# Reading a Nanobody Interface, One Mutation at a Time

Target, a carrier domain-containing protein from Bacteria: MNTIEEFVIKFAEQFESEDRESIKASTRYKDLEEWDSLTVLTIISMVNSTYNVELIGADVRGANTVEELYNLVVSRM
Binder, a nanobody, as it stands at the start: QVQLVESGGGLVQAGGSLRLSCAASGFSIKDLAAAWYRQAPGKEREWVAAINPDGRRTKYADSVKGRFTISRDNAKNTVYLQMNSLKPEDTAVYYCYVLGDDNYWGQGTQVTVSA

Computed backbone of the complex, before any changes:
């Protein structure tokens, strides 16, 4: 339920472009072409619905990779 | 005091339309992304649509694409959801959400779609 592989899949689902297929645990998500405030919002929504963790914008800005964000999410479960 | 207030909900027959409004007071939303969520009885709250600060980029859940349109009027400090071709499965409490340094939620407005 809370594996990093599942998190990467859910994270990538928030993207509609070719970025979706390139996303992995080591991805520095702020460098993605589709990264913006709208994508931040949909990621926060996914984390809330999937993991029952409420992130704020500062949490997403504070991490740099998908794995770092995953570790933050797990730490607050 | 900081507040988001939704309005425009109600009872409508399938195939009908409703327009929801979310008025912000106590703070400006013009620089903040906004969204609509909904929660049907016995189900978890789900994201419906989102819009960036200037209104030029929007995203929709697959279940509402082509039927719902999110918009905003920053001069009125308000976010909208136009809901067309409504289905009974759209029945839910609809919540307005604004992403700032913290999360801002409205209290919800009921939408009921009858067959």
């Amino acid at each position: 339920m809370n594996t990093i592989e599942e998190f990467v899949i859910k994270f990538a689902e928030q993207f509609e472009s070719e970025d979706r297929e390139s996303i992995k645990a080591s991805t520095r998500y702020k460098d993605l072409e589709e990264w913006d405030s709208l994508t931040v919002l949909t990621i926060i929504s996914m984390v809330n619905s999937t993991y029952n963790v409420e992130l704020i914008g500062a949490d997403v800005r504070g991490a740099n990779t998908v794995e770092e964000l995953y570790n933050l999410v797990v730490s607050r479960m | 005091q900081v507040q988001l207030v939704e309005s425009g909900g109600g009872l409508v027959q399938a195939g009908g339309s409703l327009r929801l409004s979310c008025a912000a007071s106590g703070f400006s939303i013009k620089d903040l992304a906004a969204a609509w969520y909904r929660q049907a009885p016995g189900k978890e709250r789900e994201w419906v649509a989102a819009i960036n600060p200037d209104g030029r980029r929007t995203k929709y859940a697959d279940s509402v694409k082509g039927r719902f349109t999110i918009s905003r009027d920053n001069a009125k400090n308000t976010v909208y959801l136009q809901m067309n071709s409504l289905k009974p499965e759209d029945t839910a409490v609809y919540y307005c959400y604004v992403l700032g340094d913290d999360n801002y939620w409205g209290q919800g407005t009921q939408v009921t779609v009858s067959a």

All structures and outcomes here are computed, not measured, so every statement about binding is a prediction.

Carrier domains typically hold their cargo on a cofactor attached to a conserved serine. The modelled site centres on a target helix. Leu38, Val40 and Leu41 give it a greasy face, Ser37 and Ser45 add polar points, and acidic residues, including Glu34, Asp36 and Glu54, lie in nearby loops.

In the starting model, the binder's Ala35 (CDR1), Tyr97 and Leu99 (both CDR3) rest against target Leu41, and Leu99 also meets Val40. Binder Tyr37, in the framework, hydrogen-bonds to target Ser45. In CDR2, Arg57 forms a salt bridge with target Asp36 and Lys59 forms one with Glu34, while both lie against Leu38. Binder Asn103 (CDR3) hydrogen-bonds to target Glu54.

Numbering runs sequentially along each chain, so it may differ from standard antibody schemes.

## Trial 1: positions 33, 97 and 102

Q: What does p.Ala33Phe/p.Tyr97Thr/p.Asp102Tyr do? In the starting design, Ala33 in CDR1 lightly meets target Ser37 and Leu41, Tyr97 in CDR3 lies against Leu41, and Asp102 in CDR3 has no steady partner.

A: Predicted affinity is far lower, and the starting design remains the best design so far. The model offers no trustworthy placement for the new residues. Bulk arrives at 33 while an aromatic ring leaves 97, and either could plausibly hurt, but the trial cannot separate them.

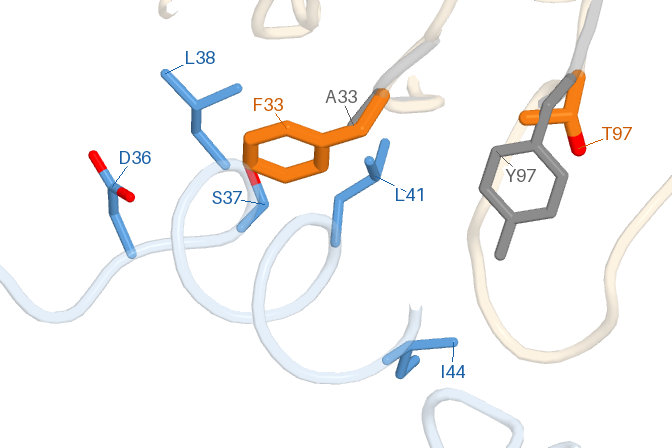
Close-up of p.Ala33Phe and p.Tyr97Thr laid onto the earlier design's pose, with the old side chains gray, the new ones orange, and target residues Asp36, Ser37, Leu38, Leu41 and Ile44 blue. The close-ups each come from a single predicted structure, whose polar contacts are dashed; only those that persist from model to model count as bonds in the text.

## Trial 2: position 33 alone

Q: What follows from p.Ala33Met by itself? The small Ala33 makes only light contact with target Ser37 and Leu41.

A: The mutation underperforms in silico, and the best design so far is unchanged. No reliable pose emerges, so there are no new contacts to read. Methionine is greasy, like the leucine nearby, so its size is the likelier problem.

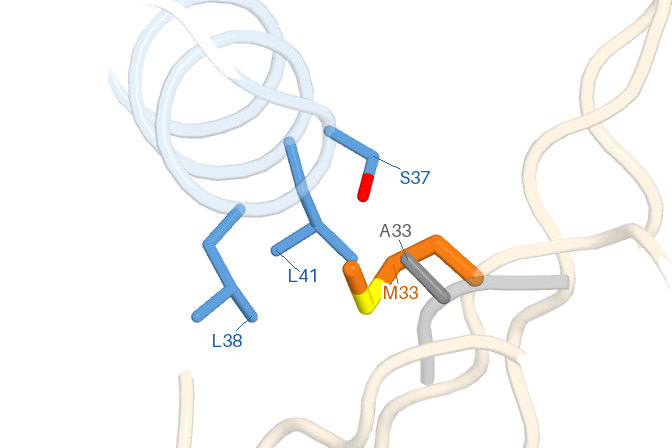
Close-up of p.Ala33Met with target residues Ser37, Leu38 and Leu41.

## Trial 3: positions 33, 59 and 101

Q: How does the complex respond to p.Ala33Arg/p.Lys59Asn/p.Asp101Ala? Ala33 lightly meets target Ser37 and Leu41. Lys59, in CDR2, pairs with Glu34, hydrogen-bonds to the backbone of Gln14 and lies along Leu38. Asp101, in CDR3, is just within reach of Arg61.

A: The trio is predicted to destabilize the complex strongly, and the best design so far stays in place. The new side chains have no dependable modelled position. Lost charge at 59 and added bulk at 33 are both possible causes, and neither is isolated.

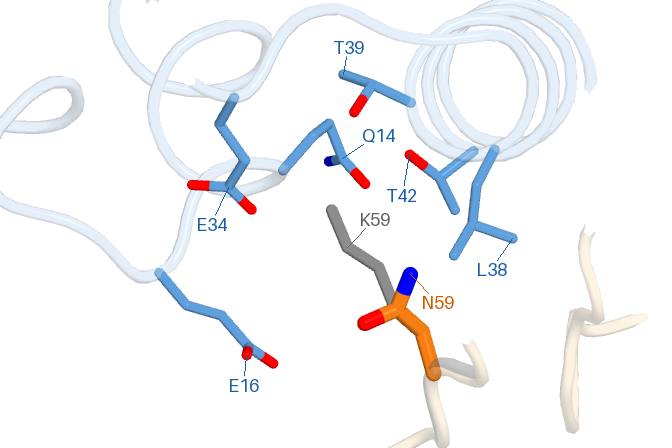
Close-up of p.Lys59Asn laid onto the earlier design's pose, with target residues Gln14, Glu16, Glu34, Leu38, Thr39 and Thr42.

## Trial 4: position 99

Q: Does the shape of a greasy side chain matter in p.Leu99Ile? Leu99, in CDR3, rests against target Val40 and Leu41.

A: Predicted affinity is about the same, and the best design so far is kept. Ile99 still covers Leu41 but no longer Val40. The two side chains are equally greasy and similar in size, which probably explains the small effect.

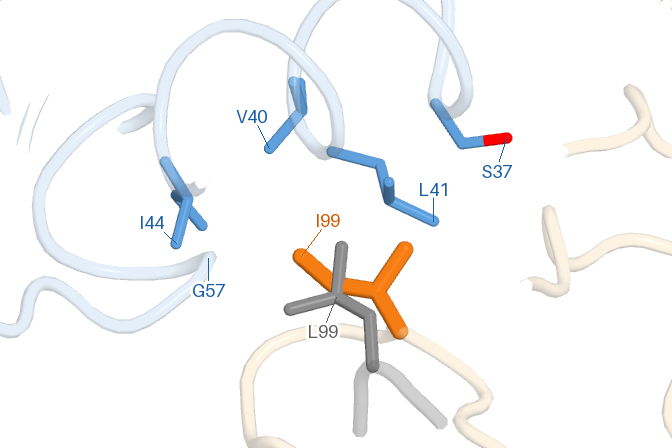
Close-up of p.Leu99Ile with target residues Ser37, Val40, Leu41, Ile44 and Gly57.

## Trial 5: position 33 again

Q: What does a small polar group do in p.Ala33Ser? The original Ala33 has only light contact with target Ser37 and Leu41.

A: The modelled interface is essentially level with the best design so far, which is not replaced. Ser33 gains hydrogen bonds to Ser37 and to the backbone of Leu38, yet the ranking hardly moves. Perhaps the cost of stripping water from these polar groups offsets the gain.

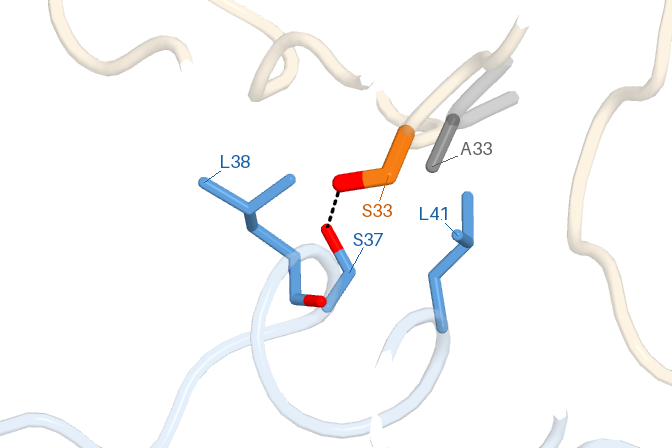
Close-up of p.Ala33Ser with target residues Ser37, Leu38 and Leu41.

## Trial 6: positions 33, 53 and 57

Q: What happens with p.Ala33Ile/p.Pro53Ser/p.Arg57Trp? Ala33 lightly meets target Ser37 and Leu41, and Pro53 in CDR2 grazes Ser37. Arg57, also in CDR2, forms a salt bridge with Asp36 and lies over Leu38.

A: The set underperforms in silico by a wide margin, leaving the best design so far as it was. The prediction gives no usable pose. Tryptophan cannot replace arginine's positive charge beside Asp36, a plausible contributor among three simultaneous changes.

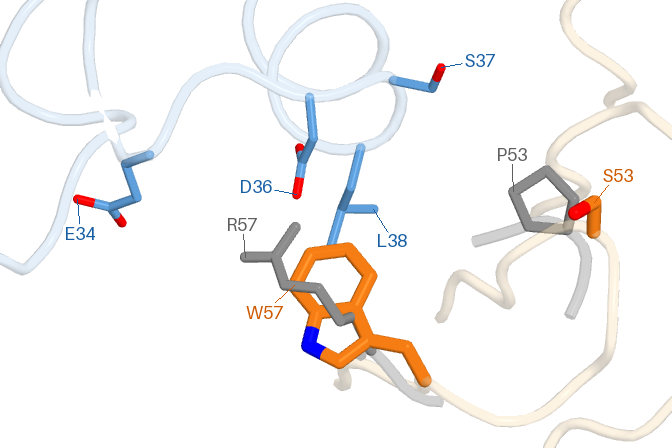
Close-up of p.Arg57Trp and p.Pro53Ser with target residues Glu34, Asp36, Ser37 and Leu38.

## Trial 7: positions 51, 100 and 101

Q: Can the loops take p.Ile51Pro/p.Gly100Tyr/p.Asp101Phe? Ile51 in CDR2 makes slight contact with target Leu38, Gly100 in CDR3 has no steady partner, and Asp101 in CDR3 comes near Arg61.

A: The modelled interface deteriorates, and the best design so far carries on. None of the three new residues is placed with confidence. Two small or compact CDR3 residues become bulky aromatics, which may crowd the loop, though the proline could equally be responsible.

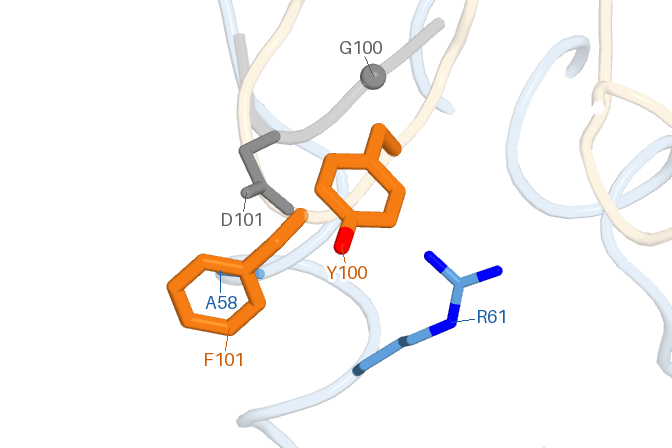
Close-up of p.Asp101Phe and p.Gly100Tyr with target residues Ala58 and Arg61.

## Trial 8: position 59

Q: How much depends on the charge removed by p.Lys59Gln? Lys59 forms a salt bridge with target Glu34, hydrogen-bonds to the backbone of Gln14 and lies along Leu38.

A: There is next to no change in predicted affinity, so the best design so far stays. Gln59 keeps the Leu38 contact but loses both polar links, while binder Asn103 gains contact with target Ile56. A salt bridge exposed to water may contribute little, which would fit this result.

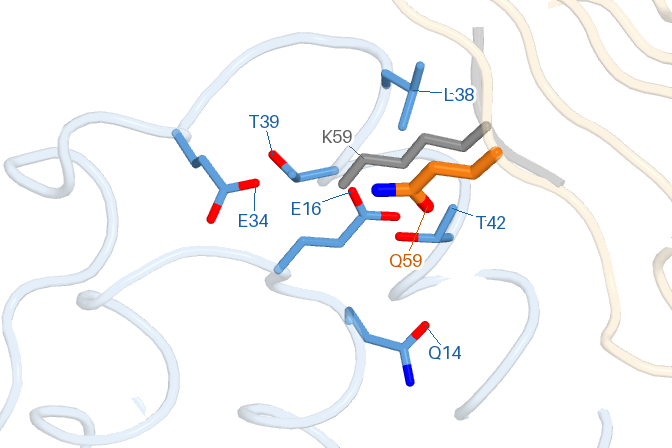
Close-up of p.Lys59Gln with target residues Gln14, Glu16, Glu34, Leu38, Thr39 and Thr42.

## Trial 9: positions 52, 97 and 102

Q: What is the effect of p.Asn52Arg/p.Tyr97Pro/p.Asp102Ser? Asn52 in CDR2 lightly meets target Leu38, Tyr97 lies against Leu41, and Asp102 lacks a steady contact.

A: Predicted affinity is lower, and the best design so far holds its place. The model does not settle on a credible arrangement. Proline lacks tyrosine's aromatic ring, a possible reason, but the trial cannot assign blame.

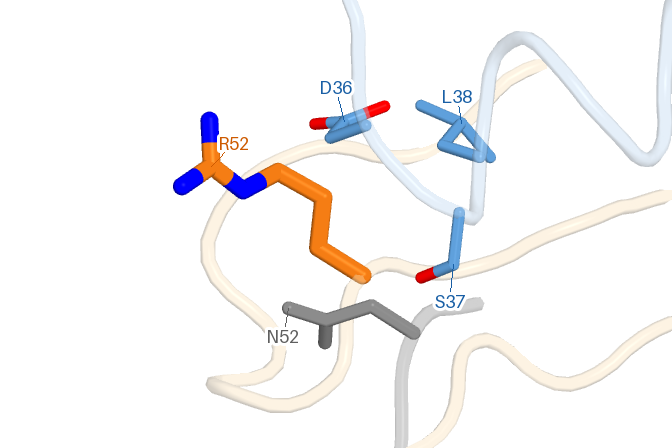
Close-up of p.Asn52Arg with target residues Asp36, Ser37 and Leu38.

## Trial 10: positions 50, 53 and 99

Q: What do p.Ala50Leu/p.Pro53Lys/p.Leu99Glu do together? Ala50 in CDR2 has light contact with target Leu38 and Leu41, Pro53 grazes Ser37, and Leu99 covers Val40 and Leu41.

A: The triple mutant outperforms its parent in silico by a wide margin and becomes the best design so far, carrying all three mutations forward. Leu50 now lies firmly against Leu38 and Leu41. Lys53 meets Ser37 and hydrogen-bonds to it through the binder's backbone, not the lysine side chain. Glu99 keeps Val40 and forms a salt bridge with Arg61. Elsewhere, binder Asn52 hydrogen-bonds to Asp36, and Arg57 reaches the backbone of Glu34. Added greasy surface and matched charge probably both help, but their shares are unknown.

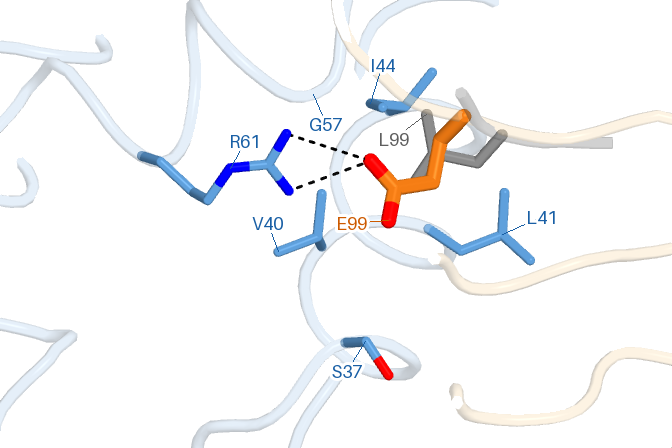
Close-up of p.Leu99Glu with target residues Ser37, Val40, Leu41, Ile44, Gly57 and Arg61.

## Trial 11: position 50

Q: Is leucine replaceable in p.Leu50Thr? In the new best design so far, Leu50 lies against target Leu38 and Leu41.

A: The mutation is predicted to destabilize the complex strongly, so Leu50 is retained. Thr50 still touches both leucines, and Lys59 even gains contact with Leu38, so the contact list alone does not explain the drop. Threonine's smaller, more polar side chain probably suits this greasy patch less well.

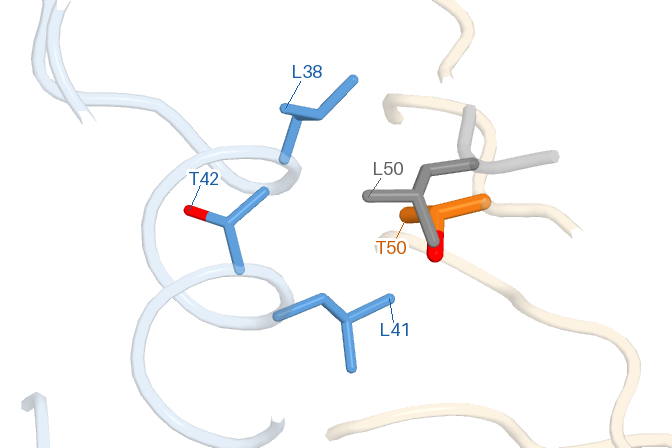
Close-up of p.Leu50Thr with target residues Leu38, Leu41 and Thr42.

## Trial 12: position 57

Q: What remains after p.Arg57Gly? Arg57 forms salt bridges with target Glu34 and Asp36, hydrogen-bonds to the backbone of Glu34 and lies against Asp36 and Leu38.

A: The modelled interface deteriorates, and the best design so far keeps Arg57. Gly57 has only a faint contact with Leu38. The binder's Leu50 also loses Leu38, and its Asn52 loses the hydrogen bond to Asp36. Removing a positive charge from an acidic patch is the likely reason.

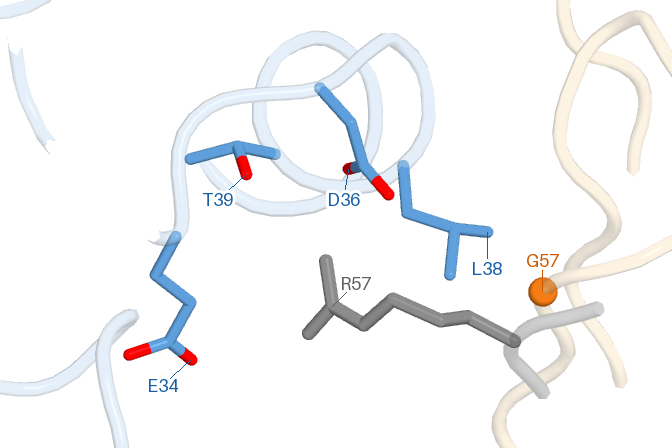
Close-up of p.Arg57Gly with target residues Glu34, Asp36, Leu38 and Thr39.

## Trial 13: positions 35, 58 and 102

Q: How does p.Ala35Leu/p.Thr58Gly/p.Asp102Pro fare? In the best design so far, Ala35 in CDR1 lightly meets target Leu41, Thr58 in CDR2 lightly meets Leu38, and Asp102 just reaches Ile56.

A: Predicted affinity falls far below that of the best design so far, which stays. The new residues have no reliable modelled contacts. Extra bulk at 35 may be poorly tolerated, but no single-mutation trial tests that.

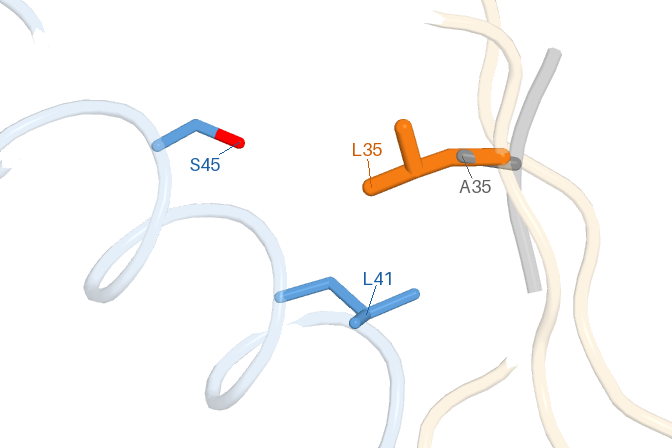
Close-up of p.Ala35Leu with target residues Leu41 and Ser45.

## Trial 14: position 97

Q: What does p.Tyr97Asn reveal about CDR3? Tyr97 lies against target Leu41.

A: This single mutation underperforms in silico by a large margin, and Tyr97 stays in the best design so far. No firm pose is predicted. Asparagine is smaller, polar and not aromatic, so it probably covers Leu41 poorly.

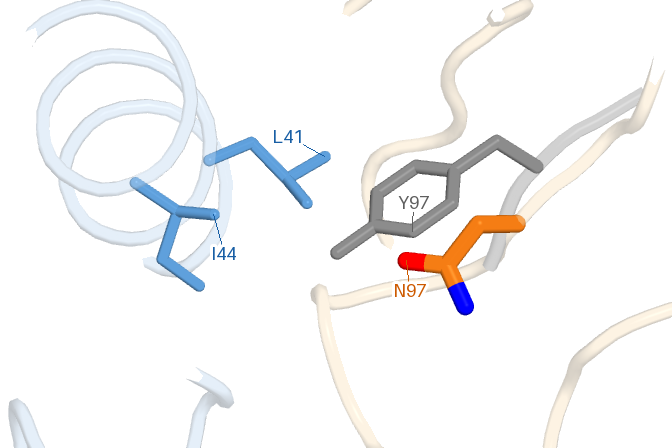
Close-up of p.Tyr97Asn with target residues Leu41 and Ile44.

## Trial 15: positions 97, 100 and 102

Q: What if the ring is enlarged in p.Tyr97Trp/p.Gly100Ser/p.Asp102Lys? Tyr97 lies against target Leu41, Gly100 now makes backbone-to-backbone hydrogen bonds with Gly57 and Ala58, and Asp102 only skims Ile56.

A: The combination is predicted to be strongly destabilizing, and the best design so far is unchanged. Its pose is too uncertain to interpret. Tryptophan keeps the aromaticity but adds size, which may not fit; the other two mutations leave that unproven.

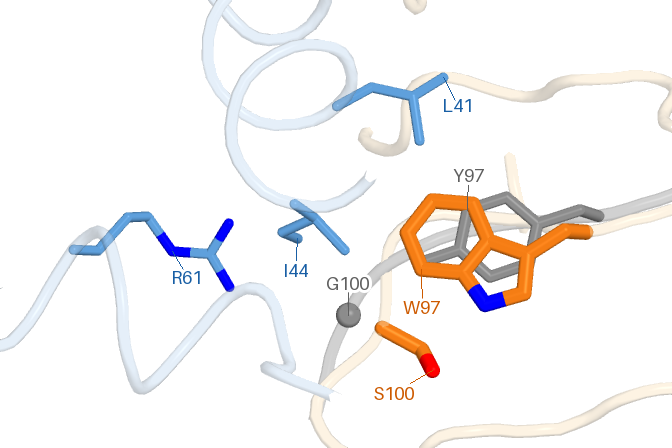
Close-up of p.Gly100Ser and p.Tyr97Trp with target residues Leu41, Ile44 and Arg61.

## Trial 16: position 102

Q: What does reversing the charge do in p.Asp102Arg? Asp102 sits at the edge of the interface, with slight contact to target Ile56.

A: Predicted affinity is higher, and Arg102 enters the best design so far. Its own contact with Ile56 is still slight, while Lys59 gains contact with Leu38, so the contacts explain little. A positive charge may simply suit this acidic target better than a negative one.

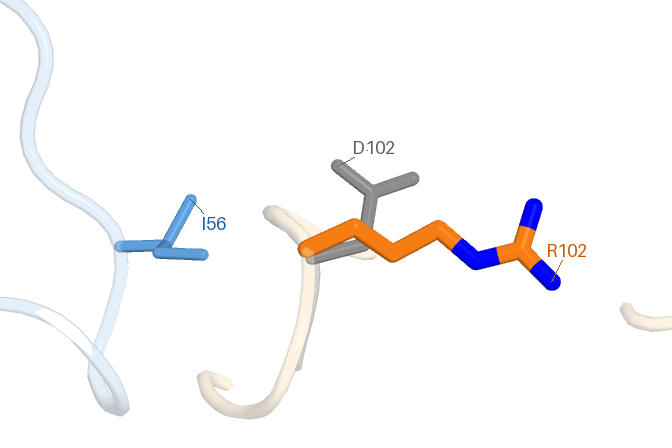
Close-up of p.Asp102Arg with target residue Ile56.

## Trial 17: position 33 once more

Q: What happens when the side chain is removed in p.Ala33Gly? In the current best design so far, Ala33 lies against target Ser37 and Leu41.

A: The modelled interface improves greatly, and the mutant becomes the best design so far. Gly33 touches Ser37 and Leu41 only lightly. Arg57 gains contact with Leu38, while Leu50 loses it. Less bulk at 33 may let the surrounding residues settle better, though the contact changes alone do not prove it.

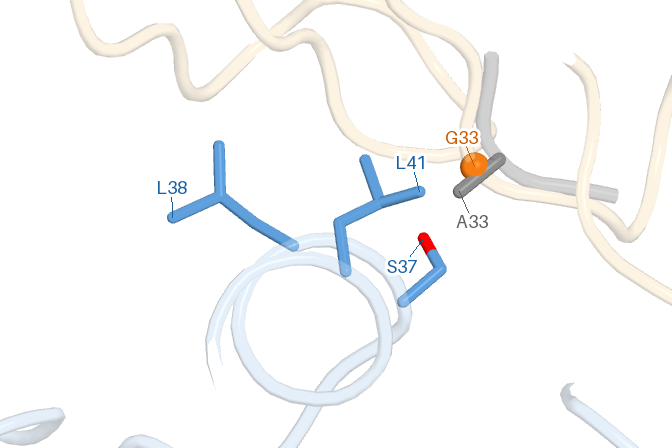
Close-up of p.Ala33Gly with target residues Ser37, Leu38 and Leu41.

## The overall best design

The overall best is the trial 17 design, with p.Ala33Gly/p.Ala50Leu/p.Pro53Lys/p.Leu99Glu/p.Asp102Arg relative to the start. Its predicted affinity is far higher than the starting design's, and its modelled interface is confident.

Final binder: QVQLVESGGGLVQAGGSLRLSCAASGFSIKDLGAAWYRQAPGKEREWVALINKDGRRTKYADSVKGRFTISRDNAKNTVYLQMNSLKPEDTAVYYCYVEGDRNYWGQGTQVTVSA

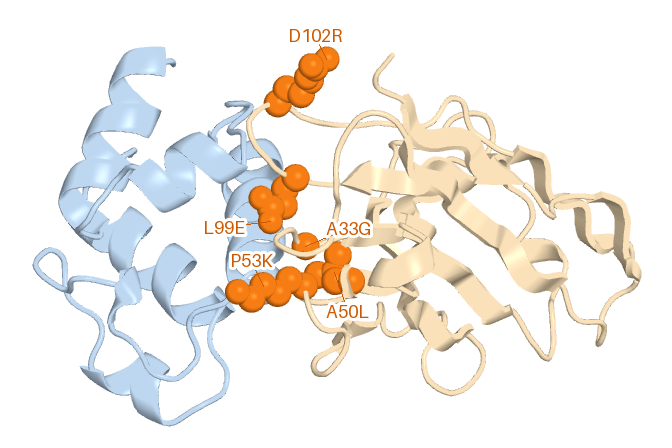
The whole final complex, with the target pale blue, the binder pale orange, and the side chains that differ from the start shown as orange spheres.

## What this target wants from a binder

The predictions favor a greasy centre framed by matched charges. At binder position 50, leucine against target Leu41 is favored, and threonine is a poor substitute. At 97, keep tyrosine: asparagine alone does badly, and threonine, proline and tryptophan appear only in losing combinations.

At 57, arginine suits target Glu34 and Asp36, and glycine costs predicted affinity. At 99, leucine and isoleucine rank alike, while glutamate can pair with target Arg61; its gain came alongside Leu50 and Lys53, so its own share is uncertain. Position 59 looks more forgiving, since glutamine matched lysine in the starting design.

At 33, stay small. Glycine is favored, serine merely equals alanine, and methionine is worse; phenylalanine, arginine and isoleucine also fail, though only in company. At 102, arginine is favored over aspartate, perhaps through overall charge rather than close contact.

Avoid bulk at 33, loss of the ring at 97, and loss of positive charge at 57. Treat the mutations tested only in groups as open questions.